Shaping a nanobody against SsrA-binding protein

How should a binder meet a surface where positive charges lie among aromatic rings, amides and an acidic side chain? Any polar group it covers loses water and may need a new partner, and any nonpolar patch has a shape to match. This site on SsrA-binding protein from the Patescibacteria group poses that problem for a nanobody.

The target sequence is: MGKSYSLTPLFFALCTLHYIIMQIVNKKAKFNYNLFERIEAGISLLGAEAKAVRGGHVNLSDSFAKIIDREIYLVNANIPVEGKKDYSSTRTRKLLLHKDQIISIQTKIKQKRLTLVPTKIYTKGNLAKIELALAKSKRKFEKKESIKKKDIQREMEQELREKLK

The starting nanobody is: QVQLQESGGGLVQAGGSLRLSCTTSGFTFSLRILSWFRQAPGEEREFVGAIFLSQGNTYYADSVKGRFTISRDNAKNTFYLQMNSLKTEDTAVYYCAAGSLFFDYTSDAEYWGQGTQVTVSS

The two are predicted to dock like this:
């Protein structure tokens, strides 16, 4: 690899193949919640929203899922779309799950007073998919430990960067 | 320190309107949601609606949708619950609450006001 610069175009081409699986993670979910059972759902998107998702323009950090009248909805997910009149980037969006899955989830939510949060959104072929998790909010102590770990990680990464200069 | 104070409760006839206020102080950047809850005598606390602070969008319980509106003062230190077409079933103590997480089944709200009584007479 003494000619790493001559191989940069090949590595760039391999990196472009890497992006064919577009995935946006809800980073705040693990920080804010203890996460349990995960379920993949479809999501009904406008065409411009699907384009935004493929471009990575999604913020899930304040979003949640809600079951209403045996349907399931994603609330407060931010998918910005430029130039679209009368569009709300946080509009409520219908999720697609089998009815027996919805009933099972609703029972668990009621029994254990859980919430339902998105952990990631991604493309799978032509379709947009979202992973949901049954969730319970972390206690203040658990949040403090998560912050501490993240701060230590950032400090280590900063020291490593300085040493490599 | 975050503090919330409700006001504007009182007695109103069915079909009437009432506006509640929630005055806030000491908000931090980690707070993302201001919400309204209510508790009728002998019942559990019930979610009414919320405003998401970053973009000002709102979300309502089905029982109040179309009748209640949450809004924010341009100075961003006071929030309102406008209650229209009131019913006797709306009689409750109303609380404002703030937090960083979704909240409709639990008191995940980190801060609570003291509550204000709303009584709807027939």
């Amino acid at each position: 690899m003494g000619k790493s610069y001559s191989l940069t175009p090949l590595f760039f081409a391999l990196c472009t193949l890497h992006y064919i699986i577009m995935q946006i993670v809800n980073k705040k979910a693990k920080f804010n919640y203890n996460l349990f059972e995960r379920i993949e759902a479809g999501i009904s998107l406008l065409g411009a929203e699907a384009k935004a998702v493929r471009g990575g323009h999604v913020n899930l950090s304040d979003s949640f899922a809600k079951i209403i009248d045996r349907e399931i909805y994603l609330v407060n997910a931010n998918i910005p779309v430029e130039g679209k009149k009368d569009y709300s980037s946080t509009r409520t969006r219908k999720l697609l799950l089998h009815k027996d899955q919805i009933i099972s989830i609703q029972t668990k939510i009621k029994q254990k007073r859980l919430t339902l949060v998105p952990t990631k959104i991604y493309t799978k072929g032509n379709l947009a998919k979202i992973e949901l998790a049954l969730a319970k909010s972390k206690r203040k102590f658990e949040k403090k430990e998560s912050i501490k770990k993240k701060d230590i990680q950032r400090e280590m990464e900063q020291e490593l960067r300085e040493k490599l200069k | 320190q975050v503090q919330l104070q409700e006001s504007g409760g009182g007695l109103v006839q069915a079909g009437g309107s009432l506006r509640l206020s929630c005055t806030t102080s000491g908000f931090t950047f980690s707070l993302r949601i201001l919400s309204w809850f209510r508790q009728a005598p002998g019942e559990e606390r019930e979610f009414v609606g919320a405003i998401f602070l970053s973009q000002g969008n709102t979300y309502y319980a089905d029982s109040v949708k179309g009748r209640f509106t949450i809004s924010r003062d341009n100075a961003k230190n006071t929030f309102y619950l406008q209650m229209n077409s009131l019913k006797t079933e709306d009689t409750a103590v109303y609380y404002c609450a703030a937090g960083s997480l979704f909240f409709d089944y639990t008191s995940d709200a980190e801060y609570w006001g003291q509550g204000t009584q709303v009584t709807v007479s027939s």

All structures and effects here are computed by a model that predicts and rates the interface; none is measured. Residues are numbered sequentially along each chain, without an antibody numbering scheme. Each step mutates the incumbent, the best design so far.

The starting nanobody has no reliable placement on the target, so its contacts are unknown. What do Q55N in CDR2 and S107E in CDR3 do? Predicted binding becomes far stronger, and both mutations are carried forward. Binder E107 lies against target R113 and K136, forming salt bridges with them, while binder N55 grazes target N76 and T90. Charge pairing is a plausible reason, though this step cannot divide the credit.

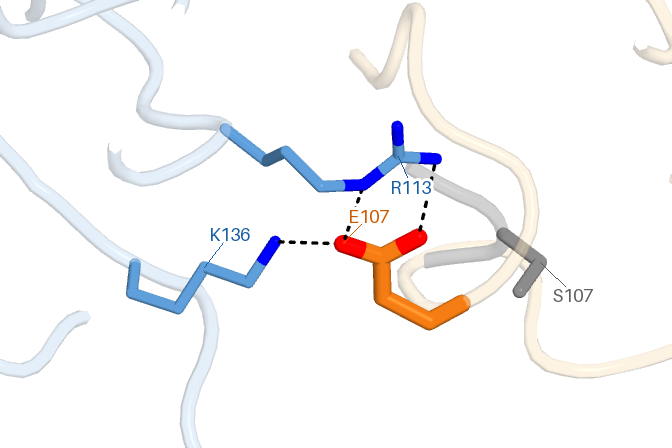
S107E beside target R113 and K136, with the old binder laid onto the new pose, the old side chain gray, the new one orange and target residues blue. Dashes in these pictures mark polar contacts in a single prediction; the text counts only contacts that most of the models share.

In CDR3, Y105 rests against target R113. How does Y105V compare? Its predicted binding is much weaker, and the model cannot place it reliably. A short, branched valine probably cannot replace the broad face that a ring offers to arginine.

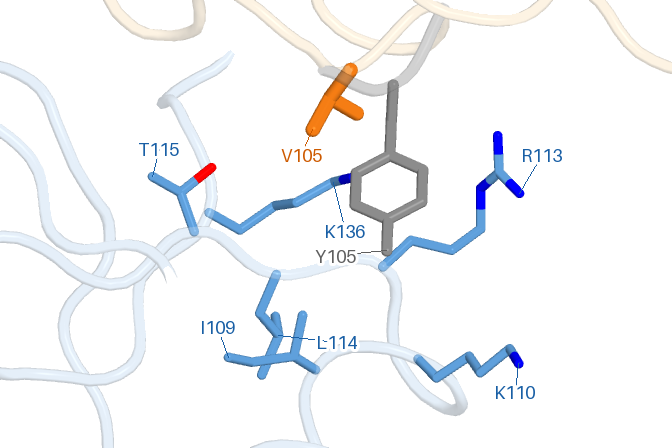
Y105V laid onto the incumbent's pose, near target K110, R113 and L114.

Also in CDR3, S100 brushes target K143 and F102 lies against target F64. What follows from S100D with F102V? The pair makes predicted binding far weaker and leaves the pose uncertain. Aspartate could in principle pair with lysine, but losing the aromatic contact may outweigh any such benefit.

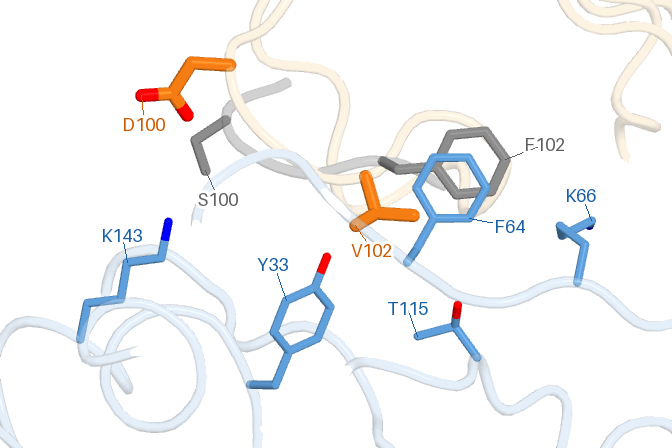
F102V and S100D, with target Y33, F64, K66 and K143.

Binder L101 nestles against target N32, Y33 and S137, and binder D104 forms a salt bridge with target K66. What if CDR3 takes L101Y and D104L? Predicted binding is much weaker, with no dependable pose. Leucine cannot keep the salt bridge, and tyrosine may be too bulky at 101; either could be responsible.

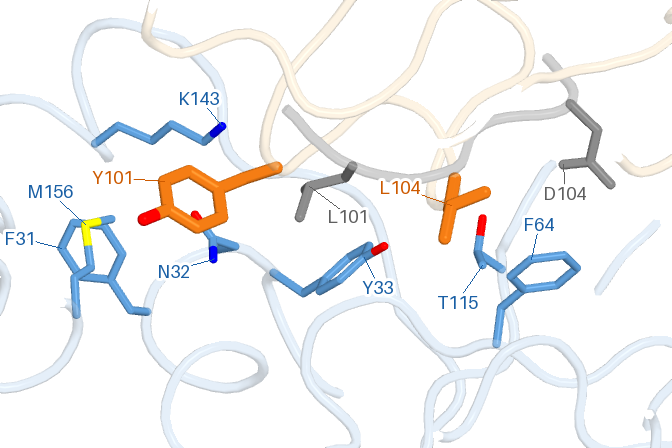
L101Y and D104L laid onto the incumbent's pose, near target N32, Y33 and F64.

How does Y105Q fare, putting an amide where the binder's tyrosine meets target R113? It gives far weaker predicted binding and no settled placement. Since polar glutamine and nonpolar valine both fall short, the ring itself probably matters.

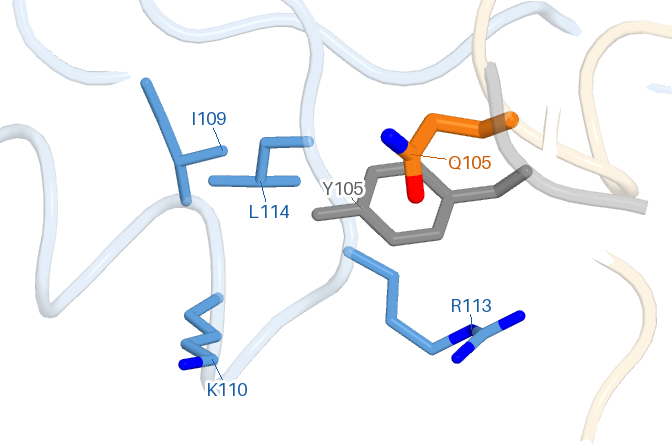
Y105Q laid onto the incumbent's pose, near target I109, K110 and R113.

F52 in CDR2 sits against target D62, F64 and N76. What happens when F52I is combined with D104K, at the binder's salt bridge to target K66? Predicted binding is far weaker, and no clear pose emerges. Lysine might repel target K66, but the simultaneous loss of a ring obscures the cause.

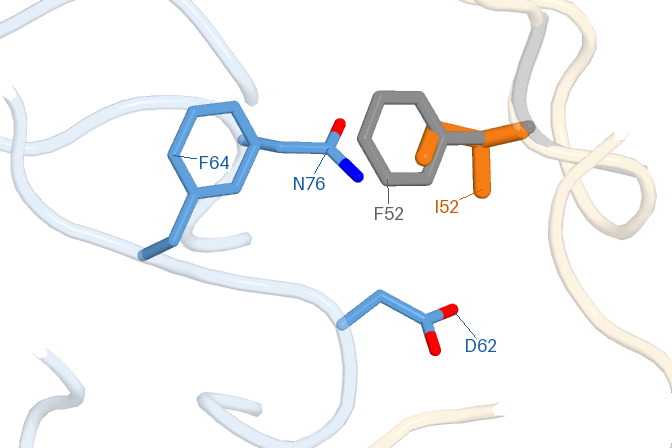
F52I laid onto the incumbent's pose, with target D62, F64 and N76.

Binder F102 contacts target F64, while T106, further along CDR3, only skims target R113. What do the conservative mutations F102L and T106S bring? They bring much weaker predicted binding and an unresolved pose. If position 102 is the cause, hydrophobic character alone is not enough there.

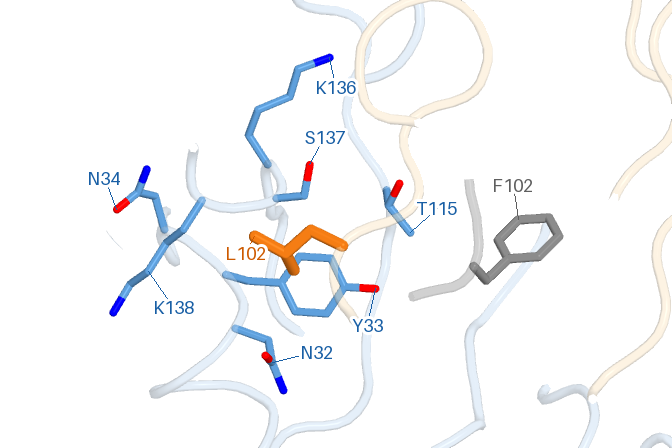
F102L laid onto the incumbent's pose, near target Y33, T115 and S137.

What does F52I do alone, where the binder's ring meets target D62, F64 and N76? By itself it makes predicted binding far weaker, with no trustworthy placement. This isolates position 52, where a flat ring seems to fit in a way that branched isoleucine cannot. It also means the earlier pairing says little about D104K.

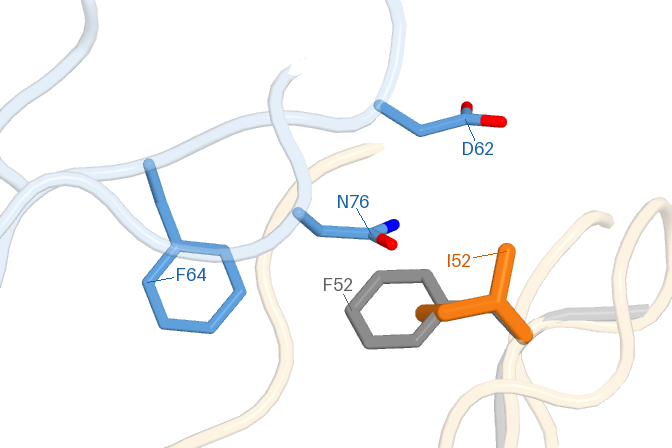
The single mutation F52I laid onto the incumbent's pose, beside target D62, F64 and N76.

Y59 in CDR2 leans on target F64, K66 and V75. What is the effect of removing its hydroxyl through Y59F? Predicted binding is essentially unchanged, and the incumbent keeps tyrosine. Phenylalanine touches the same residues, suggesting that the hydroxyl adds little.

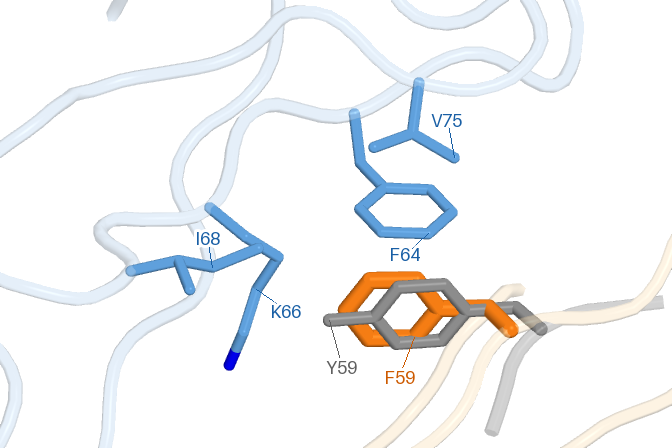
Y59F with target F64, K66, I68 and V75.

Returning to the CDR3 contact with target F64 and its light touch on target R113, how do F102P and T106A perform? The variant has much weaker predicted binding and cannot be placed with confidence. Proline removes both the aromatic ring and the backbone NH, and may distort the loop, although alanine's share is unknown.

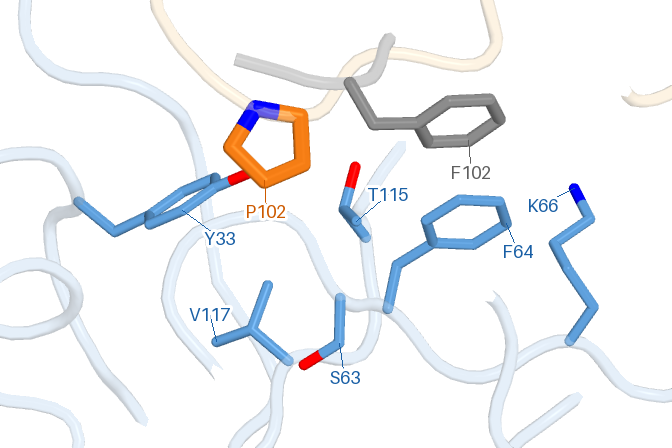
F102P laid onto the incumbent's pose, near target Y33, F64 and K66.

Binder F52 and F102 meet target F64 from different loops. What comes of F52I together with F102P? Predicted binding is far weaker, and the pose is undetermined. F52I alone already does this, so the step reveals little about proline.

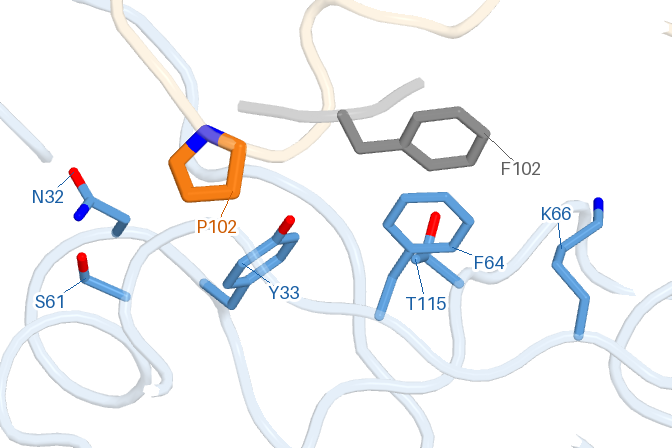
F102P laid onto the incumbent's pose, with target N32, Y33, F64 and K66.

How does L101E behave, placing a charge where the binder's leucine touches target N32, Y33 and S137? Much weaker predicted binding results. The glutamate lies against target N32 and hydrogen-bonds to it, but the contacts with target Y33 and S137 are gone. The new bond probably cannot repay the lost packing and the cost of taking water from a carboxylate.

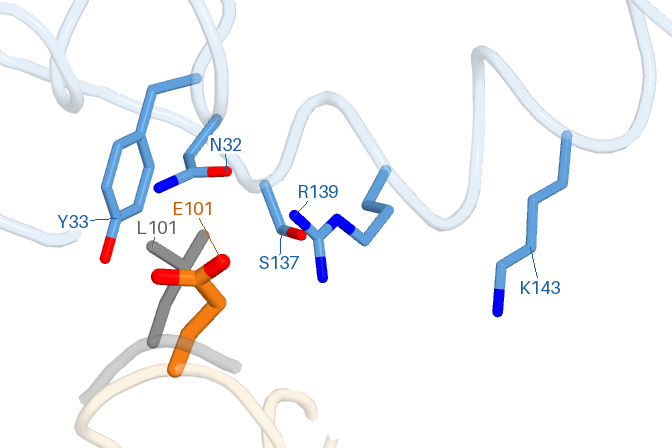
L101E with target N32, Y33 and S137.

R32 in CDR1 forms a salt bridge with target D62 and also lies near the positive charge of target K28. Which way does R32N tip the balance? Predicted binding is stronger, and this variant becomes the incumbent. Binder N32 hydrogen-bonds to target D62, probably keeping a useful partner while relieving repulsion. Elsewhere, binder F102 gains a backbone hydrogen bond to target Y33 and contact with target K66, and binder D108 reaches target S137, while binder Y59 loses touch with target V75.

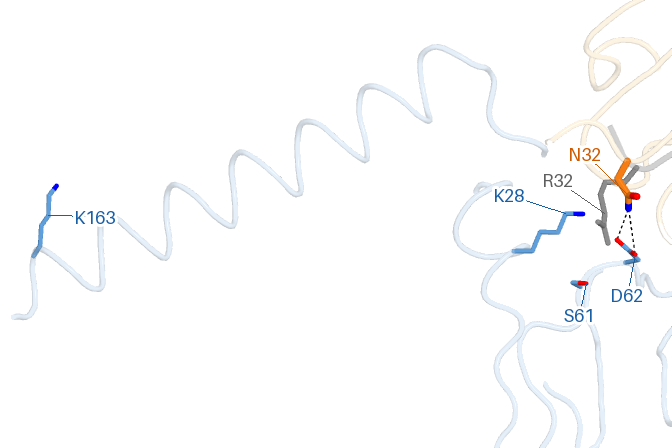
R32N with target K28, S61 and D62.

In CDR3, Y105 lies on target R113, while D108 touches target S137 and forms a salt bridge with target K136. What do Y105D and D108L do together? They leave predicted binding far weaker, without a credible pose. An acid near the arginine apparently cannot make up for removing both a ring and an existing charge pair.

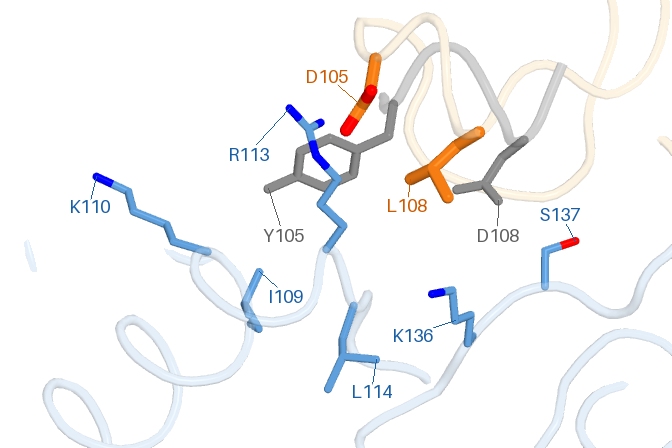
D108L and Y105D, with target R113, K136 and S137.

Binder F102 now engages target Y33, F64 and K66, and binder E107 pairs with target R113 and K136. How about F102H with E107Y? Predicted binding comes out much weaker, and the placement is uncertain. Histidine is smaller and more polar than phenylalanine, and tyrosine lacks glutamate's charge, so both may contribute.

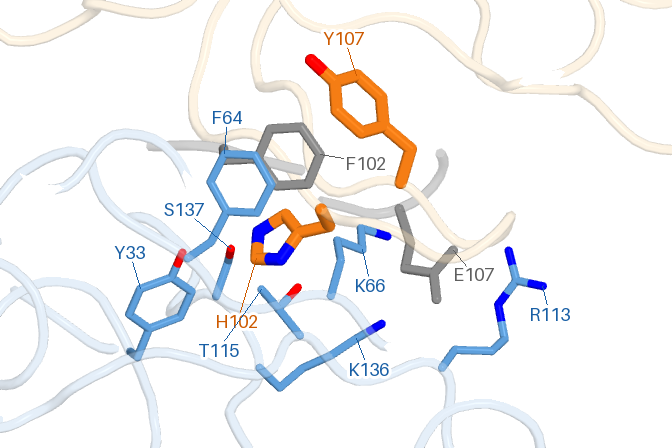
F102H and E107Y laid onto the incumbent's pose, near target F64, K66, R113 and K136.

F52Y adds a hydroxyl to the binder ring touching target D62, F64 and N76, while T106V removes one beside target R113. What is the net effect? Predicted binding is far weaker, and the nanobody shifts. Binder Y52 hydrogen-bonds to the backbone of target D62 but leaves target F64, and binder V106 makes no lasting contact. The hydrogen bonds from binder S54 to target D62 and from binder F102 to target Y33 vanish, as does the packing of binder D108 against target K136. The added hydroxyl may pull the interface out of register, though T106V could also play a part.

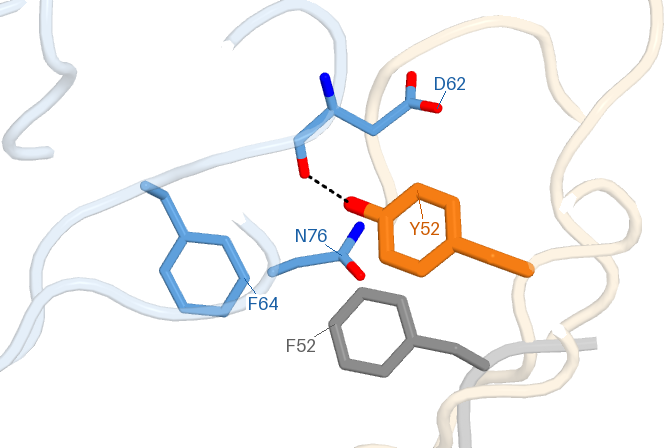
F52Y with target D62, F64 and N76.

What happens when E107S alone restores serine where the binder forms salt bridges with target R113 and K136? Predicted binding turns far weaker, and the model no longer settles on a pose. Binder N55 and N32 are still present, so this isolates the glutamate, whose charge and reach are the likely assets.

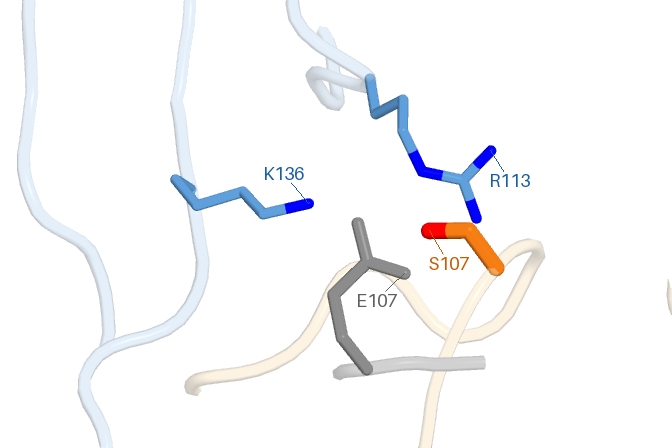
E107S laid onto the incumbent's pose, beside target R113 and K136.

In CDR2, F52 covers target D62, F64 and N76, and S54 hydrogen-bonds to that same aspartate. Where do F52A and S54N lead? They lead to much weaker predicted binding and no reliable structure. Alanine probably leaves a gap, consistent with the other results at 52, but the effect of S54N cannot be separated.

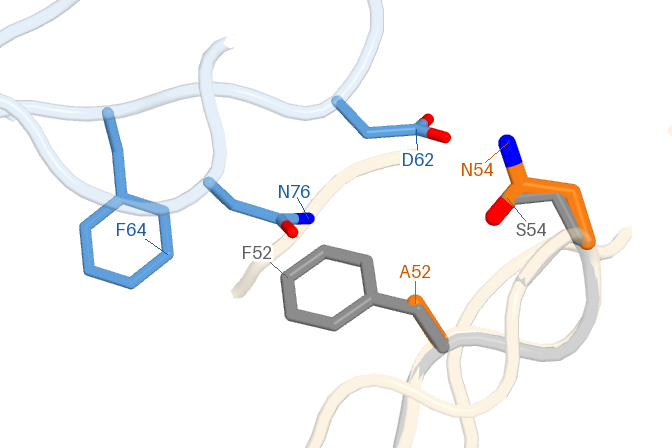
F52A and S54N laid onto the incumbent's pose, with target D62, F64 and N76.

The best design in the series carries R32N, Q55N and S107E. Its predicted binding is far stronger than the starting nanobody's, and its interface is modelled with moderate confidence.

Its sequence is: QVQLQESGGGLVQAGGSLRLSCTTSGFTFSLNILSWFRQAPGEEREFVGAIFLSNGNTYYADSVKGRFTISRDNAKNTFYLQMNSLKTEDTAVYYCAAGSLFFDYTEDAEYWGQGTQVTVSS

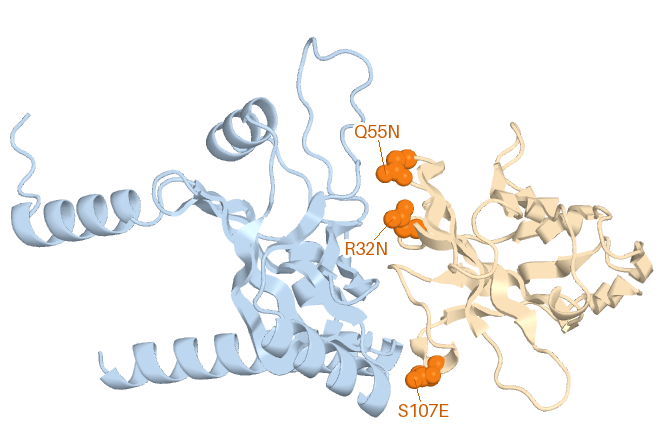
The whole final complex, with the target pale blue, the binder pale orange and the side chains that differ from the start as orange spheres.

The predictions favor a binder that surrounds target F64 with aromatic rings: phenylalanine at 52, tyrosine or phenylalanine at 59, and probably phenylalanine at 102, which is only ever mutated alongside another position. They also favor leucine at 101 against target N32 and Y33, and tyrosine at 105 against target R113.

Around these, the favored binder meets positive charges with acids. Glutamate at 107, pairing with target R113 and K136, has the clearest support. Binder D104, D108 and framework E44 pair with target K66, K136 and R113 respectively, though none is tested alone. Small neutral polar residues complete the interface, with binder N32 and S54 hydrogen-bonding to target D62, and binder N55 and N57 to target N76. The predictions argue against arginine at 32 near target K28, an acid at 101, losing the ring at 52 or 105, and giving up established packing for a new hydrogen bond.